# Designing a minibinder against a Bacteroides fragilis DUF4469 protein

The target is a DUF4469 domain-containing protein from Bacteroides fragilis, and the sequence here may be just one domain of it. The site is a surface of β-strands, together with the N-terminal segment and nearby loops.

Target sequence: MIKEKVTPHIGLVTDLTTGQIDGKITPGGMVLVTGCNIKIENGNKPVCEAIQLSHQNGEVICIDPPFEMNEPHILKFKIPDSLPTGEYTLTIKTRFAGKDKRLLTQEQTLVYMLKLIREE

Starting binder, 82 residues: QKHYEPFIFQDGEIFKVNQDGTIEDVTNDPKMKKIKKKLKKIIKKLGLPDDDFIFFGIDPKGNVIVRTPKDGKTIRFNLNAN

Computed backbone of the complex, before any changes:
Amino acid sequence: MIKEKVTPHIGLVTDLTTGQIDGKITPGGMVLVTGCNIKIENGNKPVCEAIQLSHQNGEVICIDPPFEMNEPHILKFKIPDSLPTGEYTLTIKTRFAGKDKRLLTQEQTLVYMLKLIREE
Amino acid sequence: QKHYEPFIFQDGEIFKVNQDGTIEDVTNDPKMKKIKKKLKKIIKKLGLPDDDFIFFGIDPKGNVIVRTPKDGKTIRFNLNAN
Repeated sequence: MIKEKVTPHIGLVTDLTTGQIDGKITPGGMVLVTGCNIKIENGNKPVCEAIQLSHQNGEVICIDPPFEMNEPHILKFKIPDSLPTGEYTLTIKTRFAGKDKRLLTQEQTLVYMLKLIREE
Repeated sequence: QKHYEPFIFQDGEIFKVNQDGTIEDVTNDPKMKKIKKKLKKIIKKLGLPDDDFIFFGIDPKGNVIVRTPKDGKTIRFNLNAN
């Protein structure tokens, strides 16, 4: 398990529109998430709710599959254009346990704080 | 504009993550020698396993931001500073 010694976690979230890694994200743009064991995998169950953005006002938006990239250390997906600005929690749900490993019996939930802003 | 490029460090190897999601092994890039030294010191100082992942970004001015794997805290340094 040389590559999966660390508990699953999000490392960086890069806004591919601005190149920033400070958690500020552009609606309608692409994000690149790097981390450990972040591949979306849930066996035979659908993954349509595996990536969520939860606005501070309580609204939750799911990122629709297929994702642009879905690898053990990389996720890439688009932020919907129409999302309101503000504070969000990014939630990633996965059972991935590492390459060539059985899936986890319990879904893991990873969280990361984001702020969606529009450039003026 | 300050655009950070994302990188992954593990077990002495450095991988650049391109915007199209492709991964490029840049371990032997001369510019990475100072970064490897700093990252090994961080691992030792924090008591992390030698093969832990370290996620970091580099901007065009040589500013480096490292997110520590356990607590999400940020370490910053510049490649051109002593």

At the start, binder Phe55 lies against target Gly11, Leu12, Thr34, Gly35 and Cys36, and binder Val17 meets target Leu32, Thr34 and Ile74. The binder's N-terminal loop runs along the target loop from Thr18 to Ile21, while binder Asp51 forms a salt bridge with target Lys5. Every structure and outcome here reflects a prediction model's reading of the interface rather than an experiment.

1. Q: What happens on changing binder glycine 72 to aspartate? A: The mutant outperforms the starting design in silico. Neither residue makes lasting contact with the target from this loop position. Elsewhere, binder Glu13 gains a hydrogen bond to the backbone of target Met1, and binder Gln19 settles against target Leu16. Aspartate allows fewer backbone shapes than glycine, so the benefit may come indirectly through the loop. This mutant becomes the best design so far.

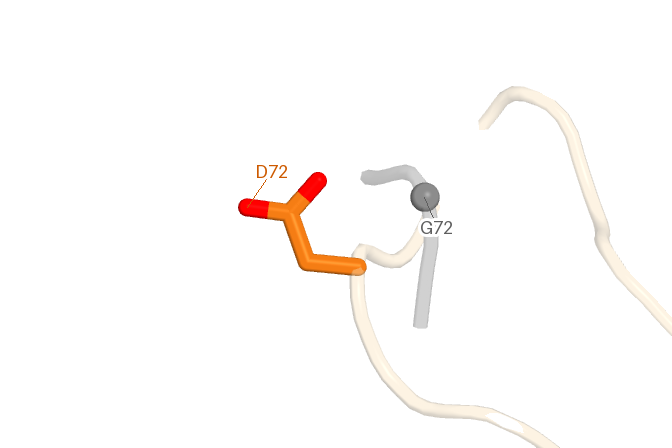
Binder glycine 72 to aspartate, with the old binder laid onto the new pose, the old residue gray and the new orange; target residues, blue in other close-ups, are too distant to be drawn. Each close-up shows one of several predicted models, with close polar atoms joined by dashes; the discussion ignores those that don't recur across predictions.

2. Q: How does the binder fare with tyrosine 4 to tryptophan and isoleucine 8 to proline? A: The calculation strongly disfavors the pair and cannot place the mutant reliably on the target. Binder Tyr4, in a loop, normally shares a backbone hydrogen bond with target Gly19 and rests on Ile21. Binder Ile8, in the first strand, only grazes target Ile2 and His73. Proline lacks the backbone NH used in strand pairing, and tryptophan may be too bulky, so either could be responsible. Both are dropped.

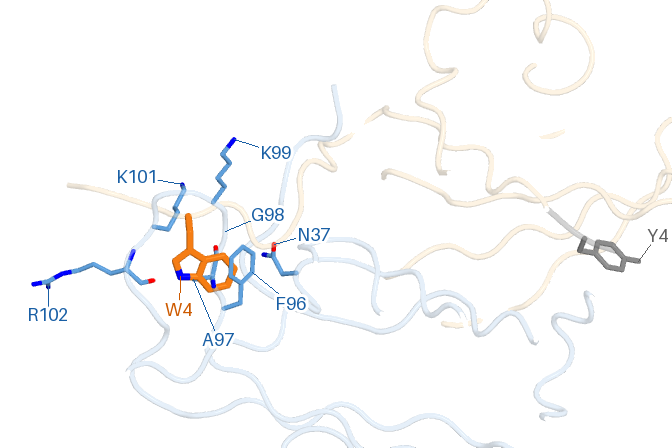
Binder tyrosine 4 to tryptophan, with the mutant laid onto the earlier pose, near target residues including Asn37, Phe96, Lys99 and Arg102.

3. Q: What about valine 17 to serine, in the binder's second strand? A: The predicted effect is negative. Valine fits against target Thr34 and Ile74, whereas serine only brushes these and Leu32. A small polar side chain probably covers this largely nonpolar patch poorly, and serine is also less suited to a strand. Valine stays.

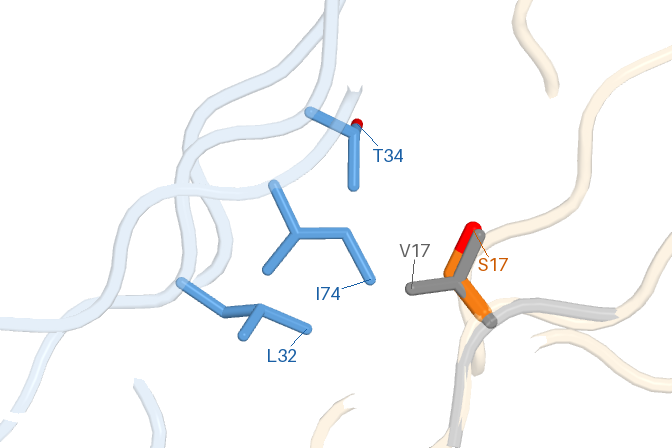
Binder valine 17 to serine, with target Leu32, Thr34 and Ile74.

4. Q: What follows from phenylalanine 55 to glutamine together with isoleucine 65 to phenylalanine? A: This mutant underperforms by a wide margin in silico, with no dependable binding arrangement. In the best design so far, binder Phe55 in the fourth strand covers target Gly11, Leu12, Thr34 and Gly35, and binder Ile65 in the fifth touches target Ile21. Losing one ring may uncover the glycines, while adding the other may crowd Ile21. The effects cannot be separated here, and neither change is kept.

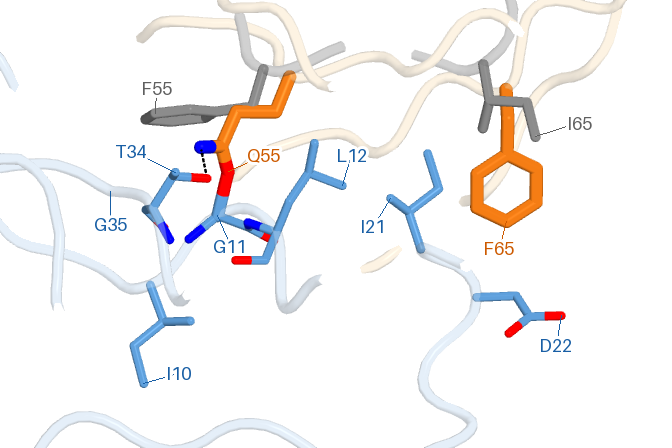
Binder phenylalanine 55 to glutamine and isoleucine 65 to phenylalanine, with target residues including Gly11, Leu12, Ile21, Thr34 and Gly35.

5. Q: How do aspartate 51 to tryptophan and arginine 67 to glutamine affect the binder? A: Together they are expected to hurt. At binder loop position 51, the salt bridge to target Lys5 gives way to packing and a backbone hydrogen bond with that lysine. In the fifth strand, binder Gln67 still touches target Leu12 but lacks arginine's packing and hydrogen bond with target Tyr112. Binder Glu13 also loses its bond to target Met1. Removing either charge could contribute, and the pair is set aside.

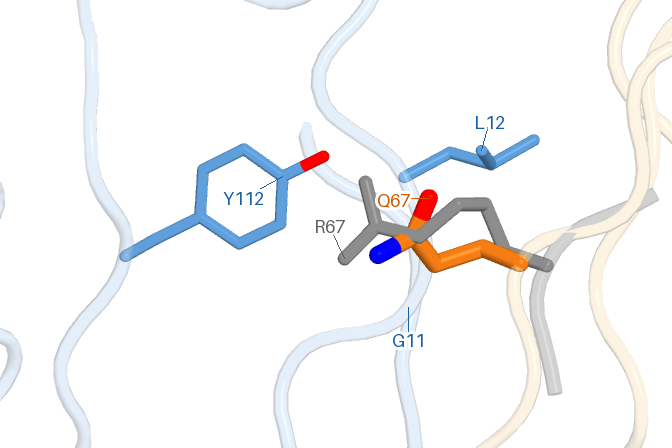
Binder arginine 67 to glutamine, with target Gly11, Leu12 and Tyr112.

6. Q: What does isoleucine 65 to leucine do? A: The predicted effect is neutral. Leucine has the same size and nonpolar character, and it keeps the contact with target Ile21, which seems to accept either shape. Binder His3 loses its packing against target Thr18, and binder Glu13 its bond to target Met1, at no evident cost. Isoleucine is retained.

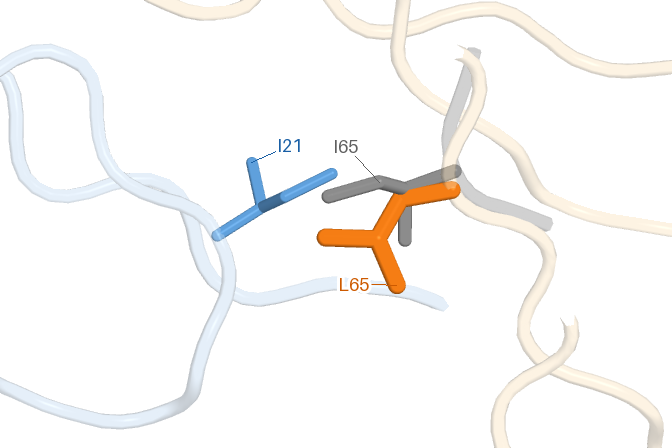
Binder isoleucine 65 to leucine, with target Ile21.

7. Q: What comes of glutamate 13 to tyrosine plus aspartate 52 to asparagine? A: The mutant is disfavored by the calculation. Binder Glu13, in the second strand, hydrogen-bonds to the backbone of target Met1, and binder Asp52, in a loop, forms a salt bridge with target Lys5. Neither replacement holds on to the target, and binder His3 no longer rests on target Thr18. Removing both acids may weaken the predicted attraction to the target's lysine-rich N-terminus. Both acids stay.

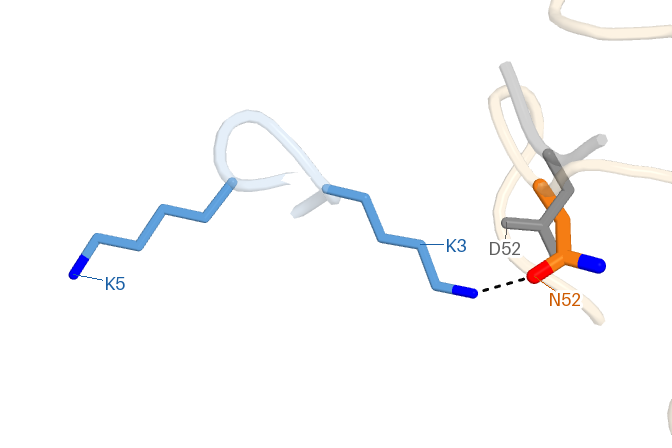
Binder aspartate 52 to asparagine, with target Lys3 and Lys5.

8. Q: And lysine 2 to glutamine with glutamate 13 to glutamine? A: The mutant performs on a par with the best design so far in silico. Binder loop position 2 keeps its backbone hydrogen bond to target Gln20, a kind of bond that need not depend on the side chain. Binder Gln13 only skims target Met1, which suggests that glutamate's hydrogen bond is dispensable. Neither change is carried forward.

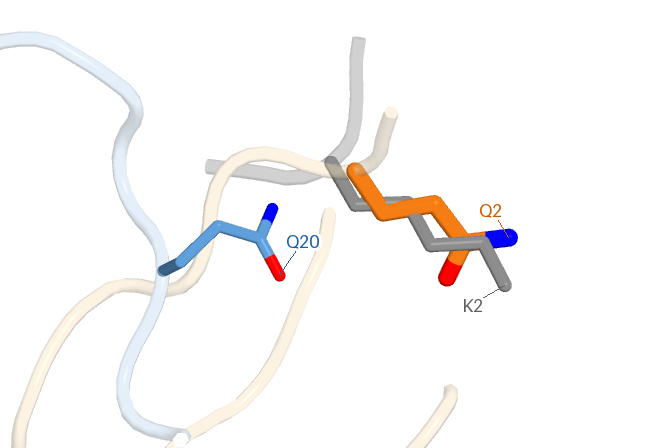
Binder lysine 2 to glutamine, with target Gln20.

9. Q: What is the effect of aspartate 51 to asparagine alone? A: The calculation is indifferent to it. Asparagine keeps the shape but removes the charge, and the salt bridge with target Lys5 fades to a glancing contact. That bridge appears to matter little, perhaps because binder Asp52 can pair with the same lysine. Aspartate remains.

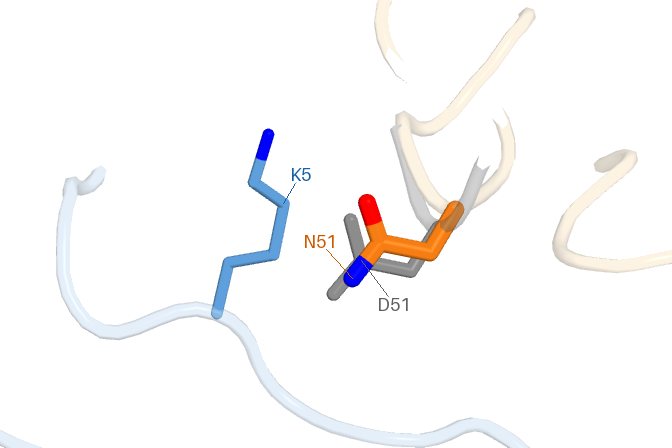
Binder aspartate 51 to asparagine, with target Lys5.

10. Q: How does phenylalanine 55 to aspartate fare? A: The predicted effect is strongly negative. Binder Asp55 still meets target Gly11 and Leu12 but no longer covers Thr34 and Gly35. Other contacts shift too: binder His3, Glu13 and Gln19 lose interactions, while binder Pro6 and Ile23 gain packing with target Thr34 and His73, respectively. Glycines leave backbone exposed for a flat ring to lie on, whereas a short acid would probably shed water there with no charged partner in return. Phenylalanine stays.

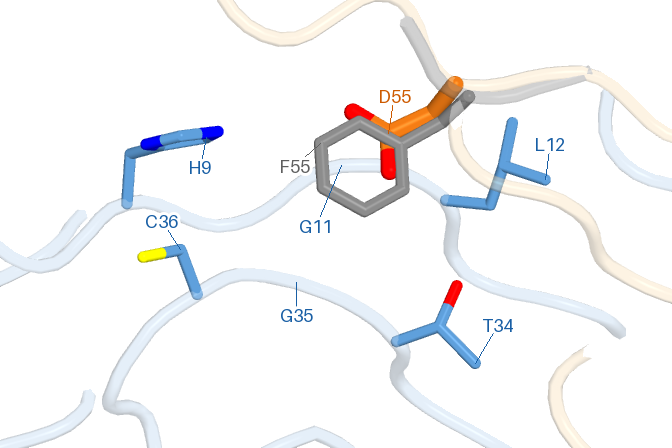
Binder phenylalanine 55 to aspartate, with target His9, Gly11, Leu12, Thr34, Gly35 and Cys36.

11. Q: What about phenylalanine 15 to leucine, in the binder's second strand? A: It is expected to make little difference. Phenylalanine lies against target Met1 and Ile2, while leucine reaches only Ile2. Binder Ile23 also loses contact with target Ile2, and binder Arg67 its hydrogen bond to target Tyr112. A smaller nonpolar side chain seems sufficient here, but the change is not adopted.

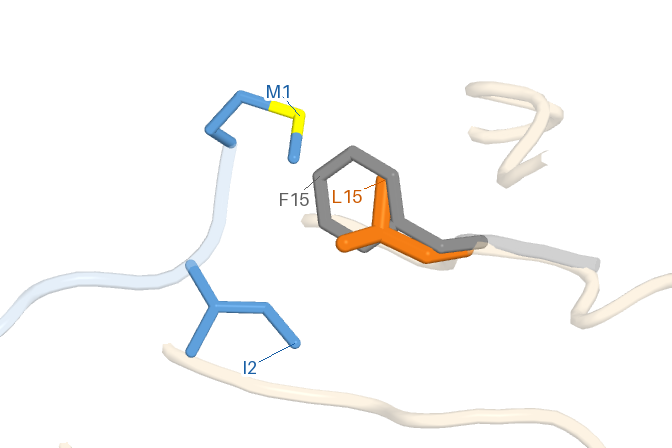
Binder phenylalanine 15 to leucine, with target Met1 and Ile2.

12. Q: What happens with histidine 3 to arginine and arginine 67 to lysine? A: The pair is favored by the calculation. Binder Arg3, in the N-terminal loop, keeps histidine's packing against target Thr18 and Gly19 and adds hydrogen bonds to the backbone of Leu16 and Thr17. Binder Lys67 stays on target Leu12 but gives up Tyr112. Arginine's length and hydrogen bond donors suit exposed backbone carbonyls, a plausible source of the gain, though neither change is tested alone. Both join Asp72 in the best design so far.

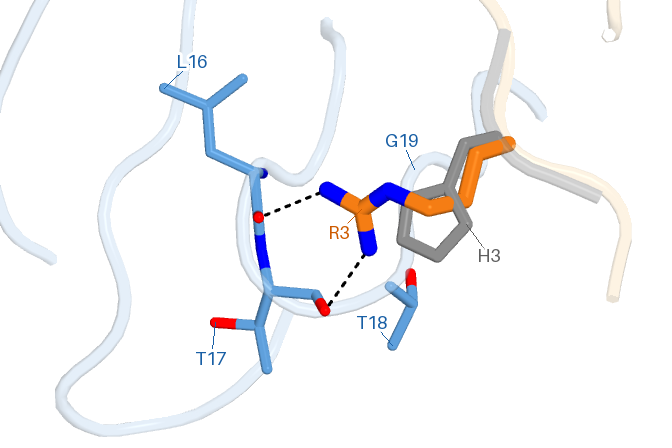
Binder histidine 3 to arginine, with target Leu16, Thr17, Thr18 and Gly19.

13. Q: How does the binder respond to aspartate 11 to glutamate and aspartate 20 to valine? A: The prediction is essentially unchanged. Both positions lie in binder loops. Glu11 preserves the negative charge and the salt bridge with target Lys3, and position 20 hardly reaches target Met69 with either side chain. Neither change is kept.

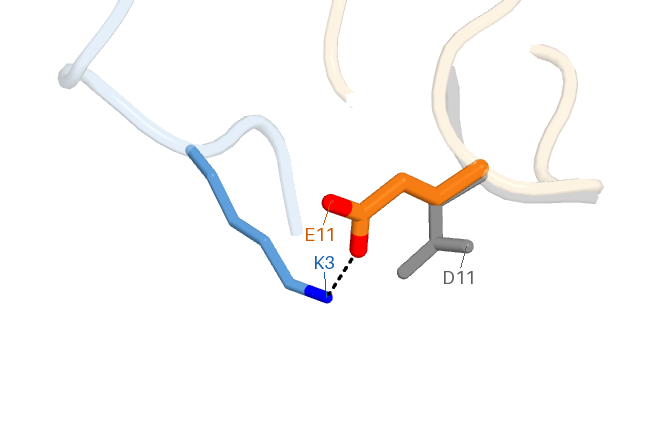
Binder aspartate 11 to glutamate, with target Lys3.

14. Q: What results from aspartate 51 to glutamate with lysine 67 to glutamate? A: The mutant underperforms in silico. Binder Asp51 has no persistent target contact in the best design so far, and Glu51 only grazes target Lys5. Binder Glu67 touches target Leu12 as lysine does, so the contacts do not explain the loss. Charge might, since both mutants lacking a positive side chain at 67 are disfavored, although both also alter position 51. The pair is dropped.

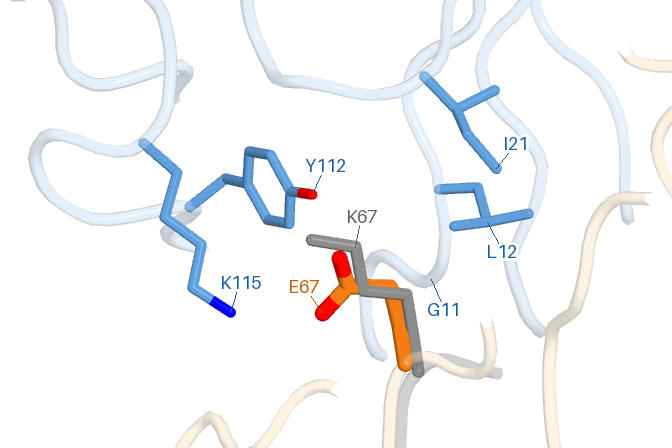
Binder lysine 67 to glutamate, with target Gly11, Leu12, Ile21, Tyr112 and Lys115.

15. Q: What does glutamate 13 to glutamine do by itself? A: It is expected neither to help nor to hurt. Binder Gln13 loses the hydrogen bond to the backbone of target Met1 and finds no stable replacement. With the change isolated, that bond looks unimportant, so it is unlikely to explain the gain from binder Asp72. Glutamate stays.

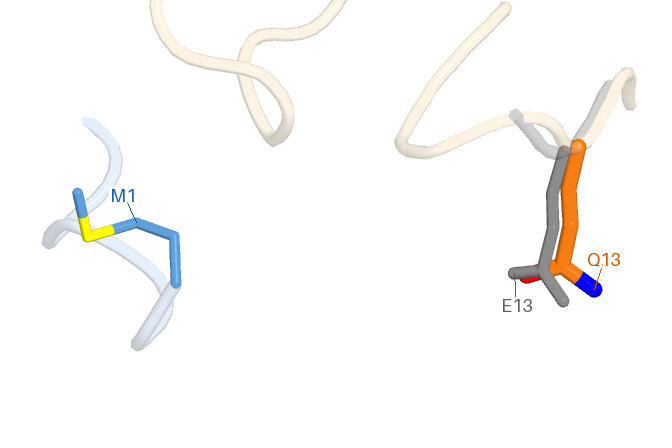
Binder glutamate 13 to glutamine, with target Met1.

16. Q: How do glutamine 19 to proline and proline 69 to tyrosine, both in binder loops, turn out? A: The predicted effect is positive. Binder Pro19 gives up packing with target Leu16 but keeps the backbone hydrogen bond to target Lys76. Binder Tyr69 rests against target His9, where proline has no regular contact. Proline may stiffen one loop while the aromatic ring extends the interface from the other, but their shares are unknown. Both changes are kept.

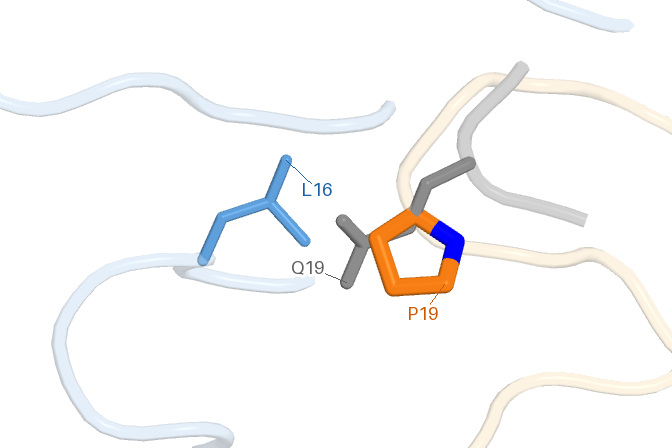
Binder glutamine 19 to proline, with target Leu16.

The best design overall combines histidine 3 to arginine, glutamine 19 to proline, arginine 67 to lysine, proline 69 to tyrosine and glycine 72 to aspartate. It far outperforms the start in silico, and its interface is predicted with confidence.

Final binder: QKRYEPFIFQDGEIFKVNPDGTIEDVTNDPKMKKIKKKLKKIIKKLGLPDDDFIFFGIDPKGNVIVKTYKDDKTIRFNLNAN

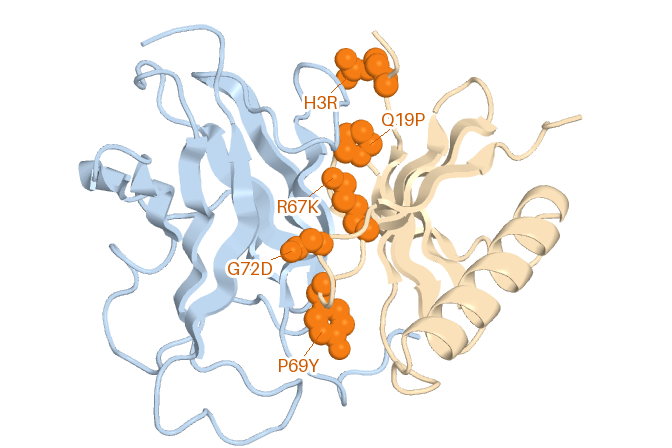
The whole final complex, with the target pale blue, the binder pale orange and the side chains that differ from the start as orange spheres.

Against this target, the predictions favor nonpolar cover for the strands. The clearest cases are binder Phe55, an aromatic ring over target Gly11, Leu12, Thr34 and Gly35, and binder Val17 against target Thr34 and Ile74. Binder positions 15 and 65 also make nonpolar contacts, and each tolerates leucine.

Around that core, the predictions favor binder Arg3 reaching the backbone of target Leu16 and Thr17, a positive side chain at binder position 67, and binder Pro19 with Tyr69, though all of this evidence comes from paired changes. They also favor binder Asp72, despite its lack of steady target contact. Acids face the target's N-terminal segment, but binder Glu13 or Asp51 can each become an amide at little predicted cost.

The predictions argue against an acid at binder position 55 and a small polar residue at 17. With less certainty, they also argue against proline in the first strand, larger rings at 4 or 65, glutamine at 55, losing the positive charge at 67, and removing the acids at 13 and 52 together.